Client: My target is a YD repeat-containing protein from Pseudomonadota: MAEEPSGTCRYFVTYSGVKLPLRLLNELDASQLENRNTYFRGYFDDQDHLVKLQKIVYSEIEMEHRYTYQSDGRLKHAEIIDAEGEVTAMAFD

My starting binder is this nanobody: QVQLVESGGGLVQAGASLRLSCAASGSISSDNIIFMGWYRQAPGKQRELVAAIATGYDQKNYADSVKGRFTISRDRAKNMVYLQMNSLKPEDTAVYYCNFLYHEGTSQKRSWGQGTQVTVSS

The predicted pose of the binder on its target:
Amino acid sequence: MAEEPSGTCRYFVTYSGVKLPLRLLNELDASQLENRNTYFRGYFDDQDHLVKLQKIVYSEIEMEHRYTYQSDGRLKHAEIIDAEGEVTAMAFD
Amino acid sequence: QVQLVESGGGLVQAGASLRLSCAASGSISSDNIIFMGWYRQAPGKQRELVAAIATGYDQKNYADSVKGRFTISRDRAKNMVYLQMNSLKPEDTAVYYCNFLYHEGTSQKRSWGQGTQVTVSS
């Protein structure tokens, strides 16, 4: 059977910038995740676009960004969910 | 700690204009602000987003009910955001709140202003 492309889940130390989508930095491999309490988890689609960003603190999601894209790769929509569950949604043209 | 202070509200007649201002103070750099927004809440209703700027590209969004009448803008140097409200209607009556979303290190923080009352009489 053909192997399905897995949604790529990658781990990072931090992020930078105020432009959406945020840029995740300093990628971690599995050995570097051991004994870390705080890190960022990113999910990427088949075109390597970041579709979900989560800050993880002691195994809980502290904040989450969700992104969708136009067919040409431009950002279409963003949702920002804070630790208290407040959602900020933006549409991009 | 970021503090937000709104001003510019008041009592006006339908068809009039108002300009709201929101000043941010404290230890915030404009380079750390992700989002600036105006929300409103009328008695007995849920708070709703009125207008927003996603600051990275100054992308602006408006609620359908205010498109063409309200304009959001900002002054990057002063960490201020404005809402120009034209052709005001009685249904625009609400307390208007300023909201900033900003990062502080790896944390994302949100601040709200105290609110400013806008009352539009028919």

Where do they meet?

Consultant: Mostly on the target's strands. The binder's CDR1 and CDR2 loops cover target Thr88, Met90 and Phe92 and reach a loop at Val18 and Lys19. CDR3 meets target Tyr15, Phe40, Lys55, His65, Ile80 and Asp82. Numbering is sequential along each chain, with no antibody scheme. All structures and binding outcomes here are computed predictions, not measurements.

Client: Call the best design so far the parent. Does A54N strengthen or weaken its complex with the target?

Consultant: It is predicted to weaken it. Binder Ala54 in CDR2 rests against target Met90 and Phe92, as does asparagine. Binder Tyr57 gains contacts while binder Asn61 loses target Met90. A polar amide probably suits this greasy patch less than a methyl group does.

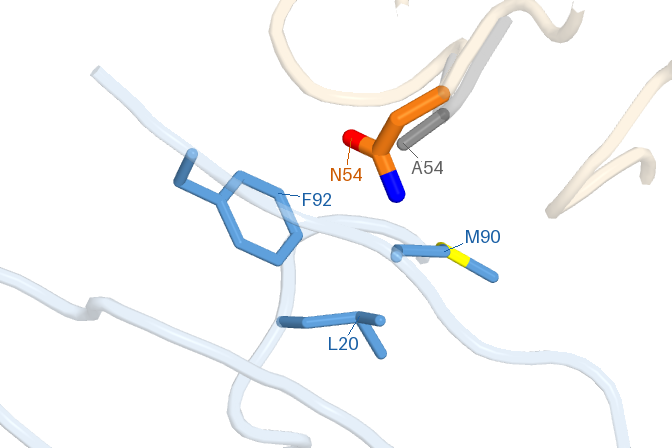
A54N beside target Leu20, Met90 and Phe92, with the old side chain gray, the new one orange and target residues blue. Only one of the repeated predictions is pictured each time, with dashes for its possible hydrogen bonds; only those that persist from model to model count as bonds in the text.

Client: Is the Q59S variant better, worse or the same as the parent?

Consultant: About the same, as modelled. Serine keeps the contact that binder Gln59 makes with target Phe92, so the longer side chain seems dispensable. The parent stays.

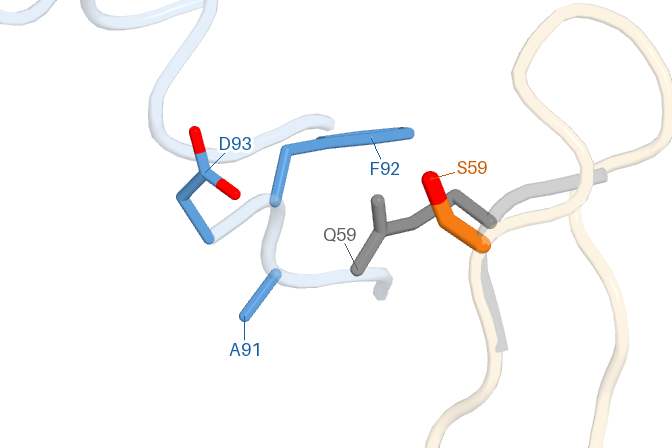
Q59S beside target Ala91, Phe92 and Asp93.

Client: Is N32T/F35P likely to harm binding?

Consultant: Yes, harm is predicted. In CDR1, binder position 32 only grazes target Val18 either way. Binder Phe35 covers target Thr88 and Met90, whereas proline reaches only Met90. Losing the ring or constraining the backbone could hurt, but the two mutations cannot be separated.

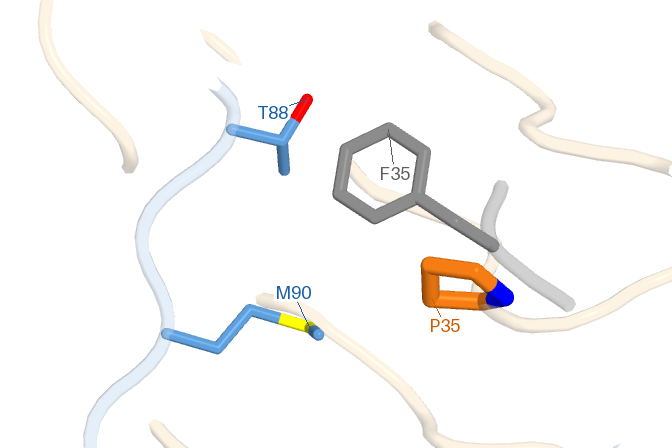
F35P beside target Thr88 and Met90.

Client: After Q108L, does the nanobody bind more or less avidly?

Consultant: Apparently neither; predicted binding looks unchanged, so the mutation is dropped. Binder Gln108 in CDR3 lies against target Met63 and hydrogen-bonds to target His65. Leucine keeps only the former contact. New contacts from binder Ile34 and Tyr57 may offset the lost bond.

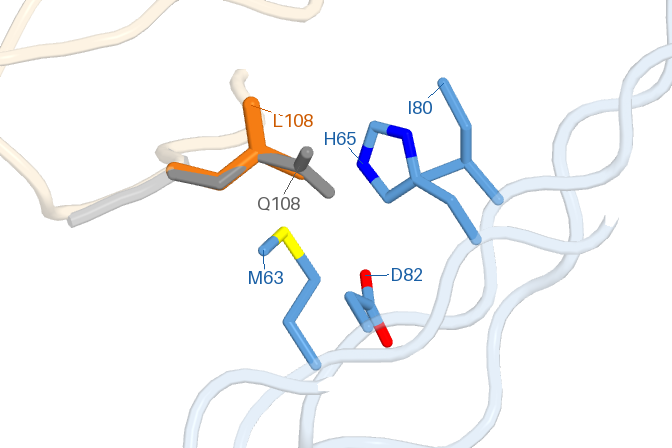
Q108L beside target Met63, His65, Ile80 and Asp82.

Client: How does L101F change affinity?

Consultant: It lowers the predicted affinity. Leucine and phenylalanine at this CDR3 position both sit against target Ile80, and binder Gln108 even gains a hydrogen bond to target Tyr15. The contacts don't explain the loss.

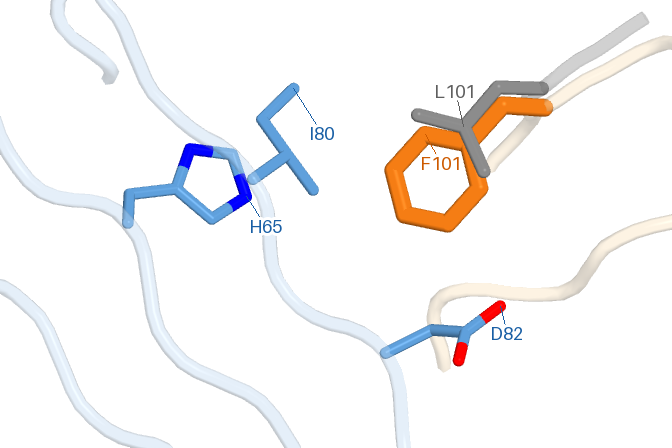
L101F beside target His65, Ile80 and Asp82.

Client: Gain, loss or no change from G56F/Q108L?

Consultant: A large predicted loss. Binder Gly56 in CDR2 normally brushes target Val18 and Lys19, but this variant cannot be placed reliably on the target. Since Q108L alone is neutral, suspicion falls on G56F. The loop may need glycine's small size or backbone freedom.

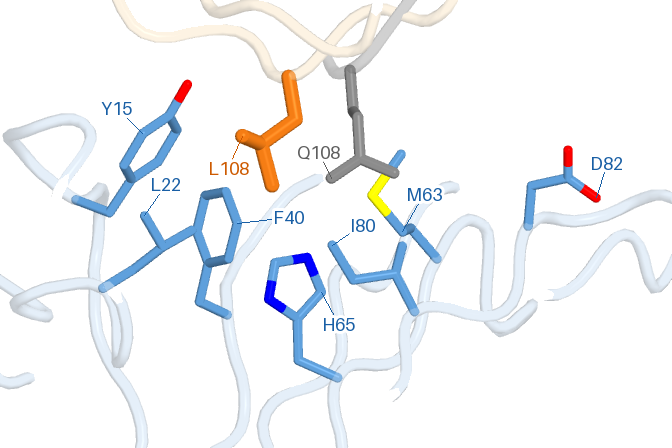
Q108L beside target Tyr15, Leu22, Phe40, Met63, His65, Ile80 and Asp82.

Client: Does F35H/A52L strengthen or weaken the complex?

Consultant: Neither, in the prediction, so the parent stands. Histidine keeps binder Phe35's contacts with target Thr88 and Met90. Binder Ala52 touches target Met90, and leucine extends to Thr88 as well. Each mutation could be neutral, or their effects could cancel.

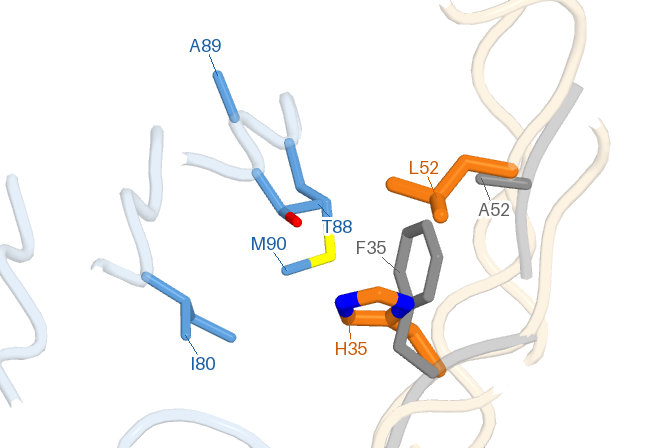
F35H/A52L beside target Ile80, Thr88, Ala89 and Met90.

Client: Is N61F better, worse or the same for binding?

Consultant: Worse, as computed. Binder Asn61 in CDR2 leans on target Met90 and hydrogen-bonds to the backbone of target Ala91. Phenylalanine loses both interactions and scarcely reaches Ala91. That strand backbone seems to want a polar partner, which a hydrocarbon ring cannot be.

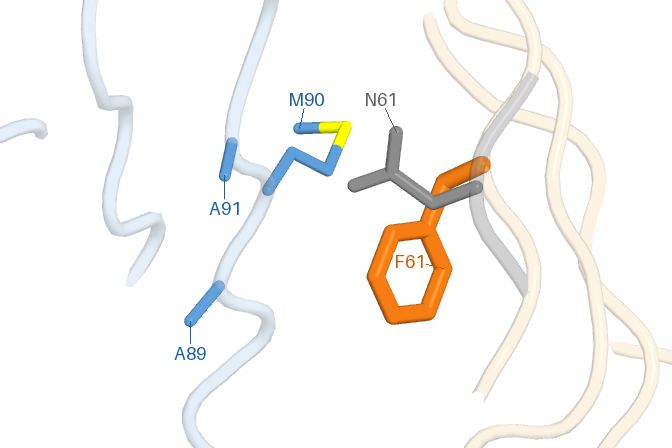
N61F beside target Ala89, Met90 and Ala91.

Client: Is Q59W/R110Y likely to be harmful?

Consultant: Yes, it is expected to be. Binder Arg110 in CDR3 forms a salt bridge with target Asp82, touches Glu86 and hydrogen-bonds to Thr88. Tyrosine keeps that hydrogen bond and touches Asp82, but has no charge to pair with it. Binder Trp59 also nearly loses target Phe92, so either mutation could be responsible.

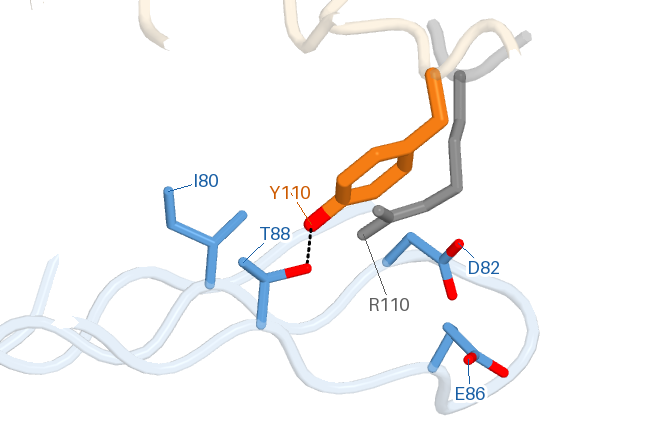
R110Y beside target Ile80, Asp82, Glu86 and Thr88.

Client: After H103N, is binding more or less avid?

Consultant: Modelled binding looks unchanged. Binder His103 in CDR3 rests on target Tyr15. Asparagine keeps that contact and adds hydrogen bonds to Tyr15 and the backbone of target Gly17, perhaps only repaying the cost of shedding water. The starting design remains the parent.

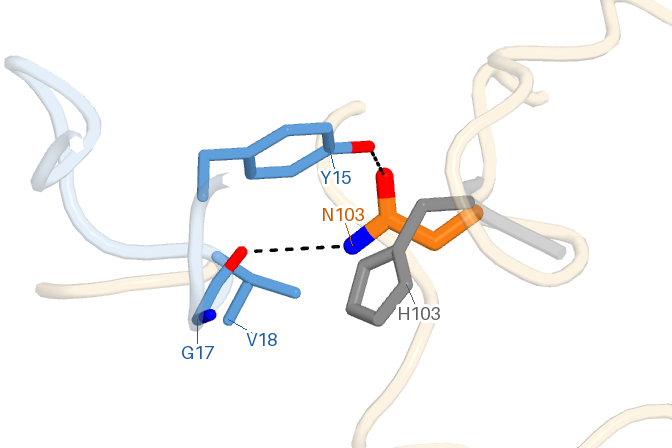
H103N beside target Tyr15, Gly17 and Val18.

Client: How does T106D change affinity?

Consultant: It raises the predicted affinity, and this variant becomes the parent. Binder Thr106 in CDR3 touches target Phe40 and hydrogen-bonds to target Lys55 through both backbone and side chain. Aspartate keeps the Phe40 contact and backbone bond, adds target Tyr15, and forms a salt bridge with Lys55. That charge pairing probably drives the gain.

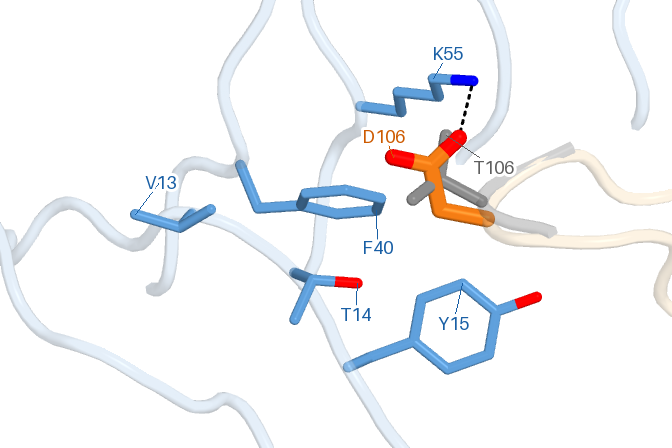
T106D beside target Val13, Thr14, Tyr15, Phe40 and Lys55.

Client: Gain, loss or no change from D106R?

Consultant: A large computed loss. Arginine keeps the backbone bond to target Lys55 but gives up the salt bridge and the contacts with target Tyr15 and Phe40. It lies instead against target Thr14, near the positive Arg36. This basic patch appears to welcome an acid and repel a base.

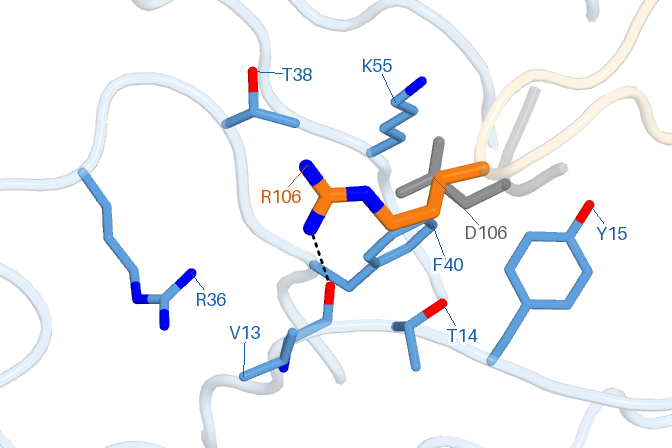
D106R beside target Val13, Thr14, Tyr15, Arg36, Thr38, Phe40 and Lys55.

Client: Does Y57N strengthen or weaken the complex?

Consultant: It strengthens the modelled complex and joins T106D in the parent. Binder Tyr57 in CDR2 touches target Lys19 and Phe92. Asparagine keeps both, settles against target Leu20 and hydrogen-bonds to its backbone. Tyrosine makes that bond in several unimproved variants, so the smaller residue's fit may matter more than the bond alone.

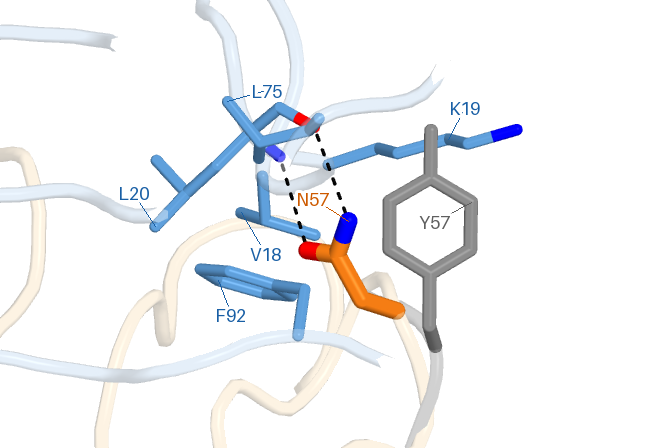
Y57N beside target Val18, Lys19, Leu20, Leu75 and Phe92.

Client: Is G56R better, worse or the same as that parent?

Consultant: Far worse, by prediction. Binder Gly56 only skims target Val18 and Lys19, yet with arginine no dependable binding arrangement emerges. This single mutation supports the idea that the loop needs glycine's compactness or unusual backbone angles.

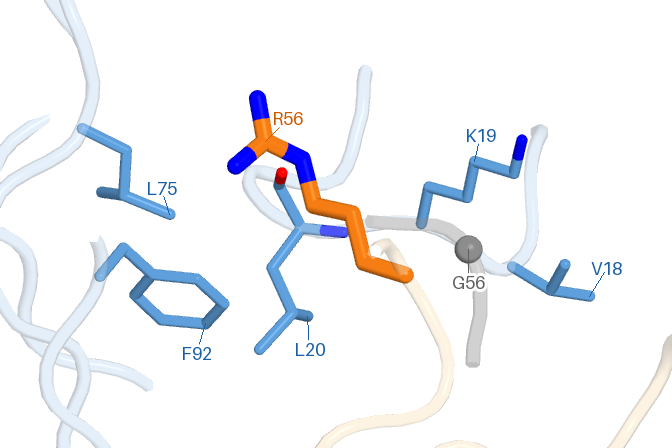
G56R beside target Val18, Lys19, Leu20, Leu75 and Phe92.

Client: Is A54G/S107D likely to harm binding?

Consultant: Yes, the predicted harm is large. Glycine loses binder Ala54's contact with target Phe92, and binder Asn57 lets go of target Leu20. In CDR3, aspartate turns Ser107's hydrogen bond with target Lys55 into a salt bridge, but sits near the negative target Glu62. Lost packing, repulsion or both could be to blame.

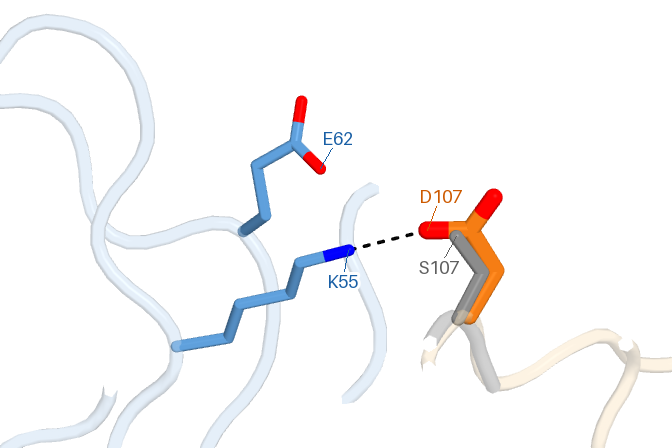
S107D beside target Lys55 and Glu62.

Client: After F35Y/S107T, does the nanobody bind more or less avidly?

Consultant: More avidly, the prediction suggests, and both mutations enter the parent. Binder Tyr35 still covers target Thr88 and Met90, and binder Thr107 still hydrogen-bonds to target Lys55. Binder Ala54 and Gln59 gain contact with target Met90 as binder Ala52 loses it, and binder Asn61 settles against target Ala91. The interface may seat better, though neither mutation can take sole credit.

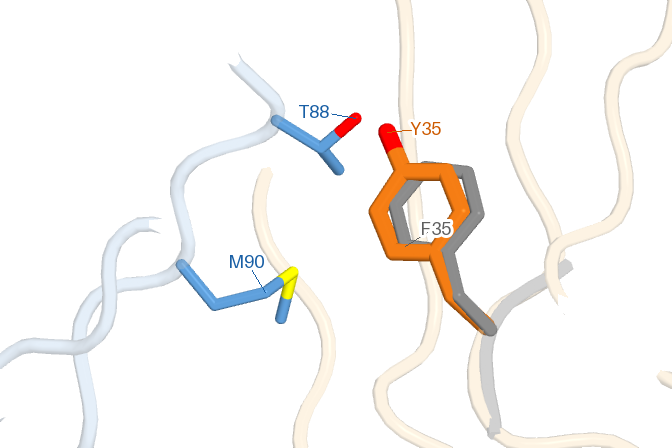
F35Y beside target Thr88 and Met90.

Client: How does Q108Y change affinity?

Consultant: It is expected to lower it. Tyrosine keeps binder Gln108's contact with target Met63 and its bond to His65, and spreads onto target Tyr15, Leu22 and Ile80. However, binder Asp106 loses target Tyr15, and binder Thr107 loses its bond to target Lys55. The ring probably gains its contacts at its neighbors' expense.

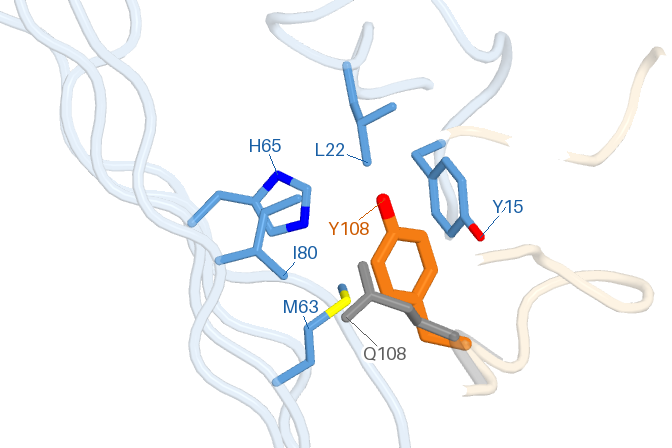
Q108Y beside target Tyr15, Leu22, Met63, His65 and Ile80.

Client: Which design is best overall?

Consultant: The F35Y/Y57N/T106D/S107T variant, which has a confidently modelled interface and is predicted to bind far better than the start: QVQLVESGGGLVQAGASLRLSCAASGSISSDNIIYMGWYRQAPGKQRELVAAIATGNDQKNYADSVKGRFTISRDRAKNMVYLQMNSLKPEDTAVYYCNFLYHEGDTQKRSWGQGTQVTVSS

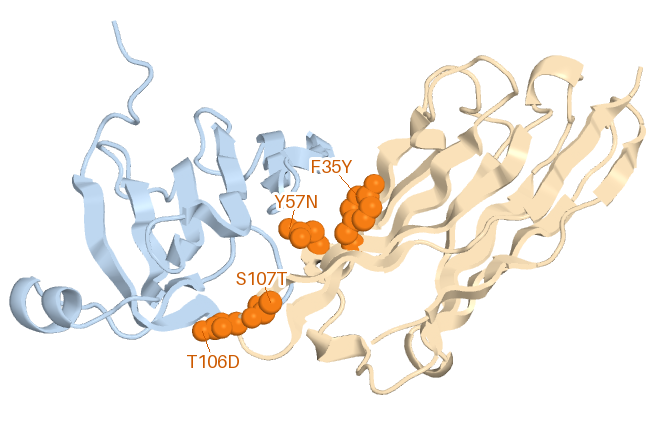
The final complex, with the target pale blue, the binder pale orange and the side chains changed by F35Y/Y57N/T106D/S107T as orange spheres.

Client: What does this target want from a binder?

Consultant: In CDR3, the predictions favor precisely placed charges: binder Asp106 against target Lys55, and binder Arg110 against target Asp82 and Glu86. In the final model, binder framework Arg47 also pairs with that glutamate. They favor a small neutral hydroxyl at binder position 107 and leucine at 101, against target Ile80.

Over target Thr88, Met90 and Phe92, they favor an aromatic ring at binder position 35 and alanine at 54. Asparagines at binder positions 57 and 61 bond to the target's backbone, and binder Gly56 is best kept. Binder positions 59, 103 and 108 tolerate modest swaps.

The predictions argue against positive charge at binder position 106, bulk at 56, and aromatic rings at 61, 101 or 108. Proline at 35, glycine at 54 and an acid at 107 are suspect too, though each appears only alongside another mutation.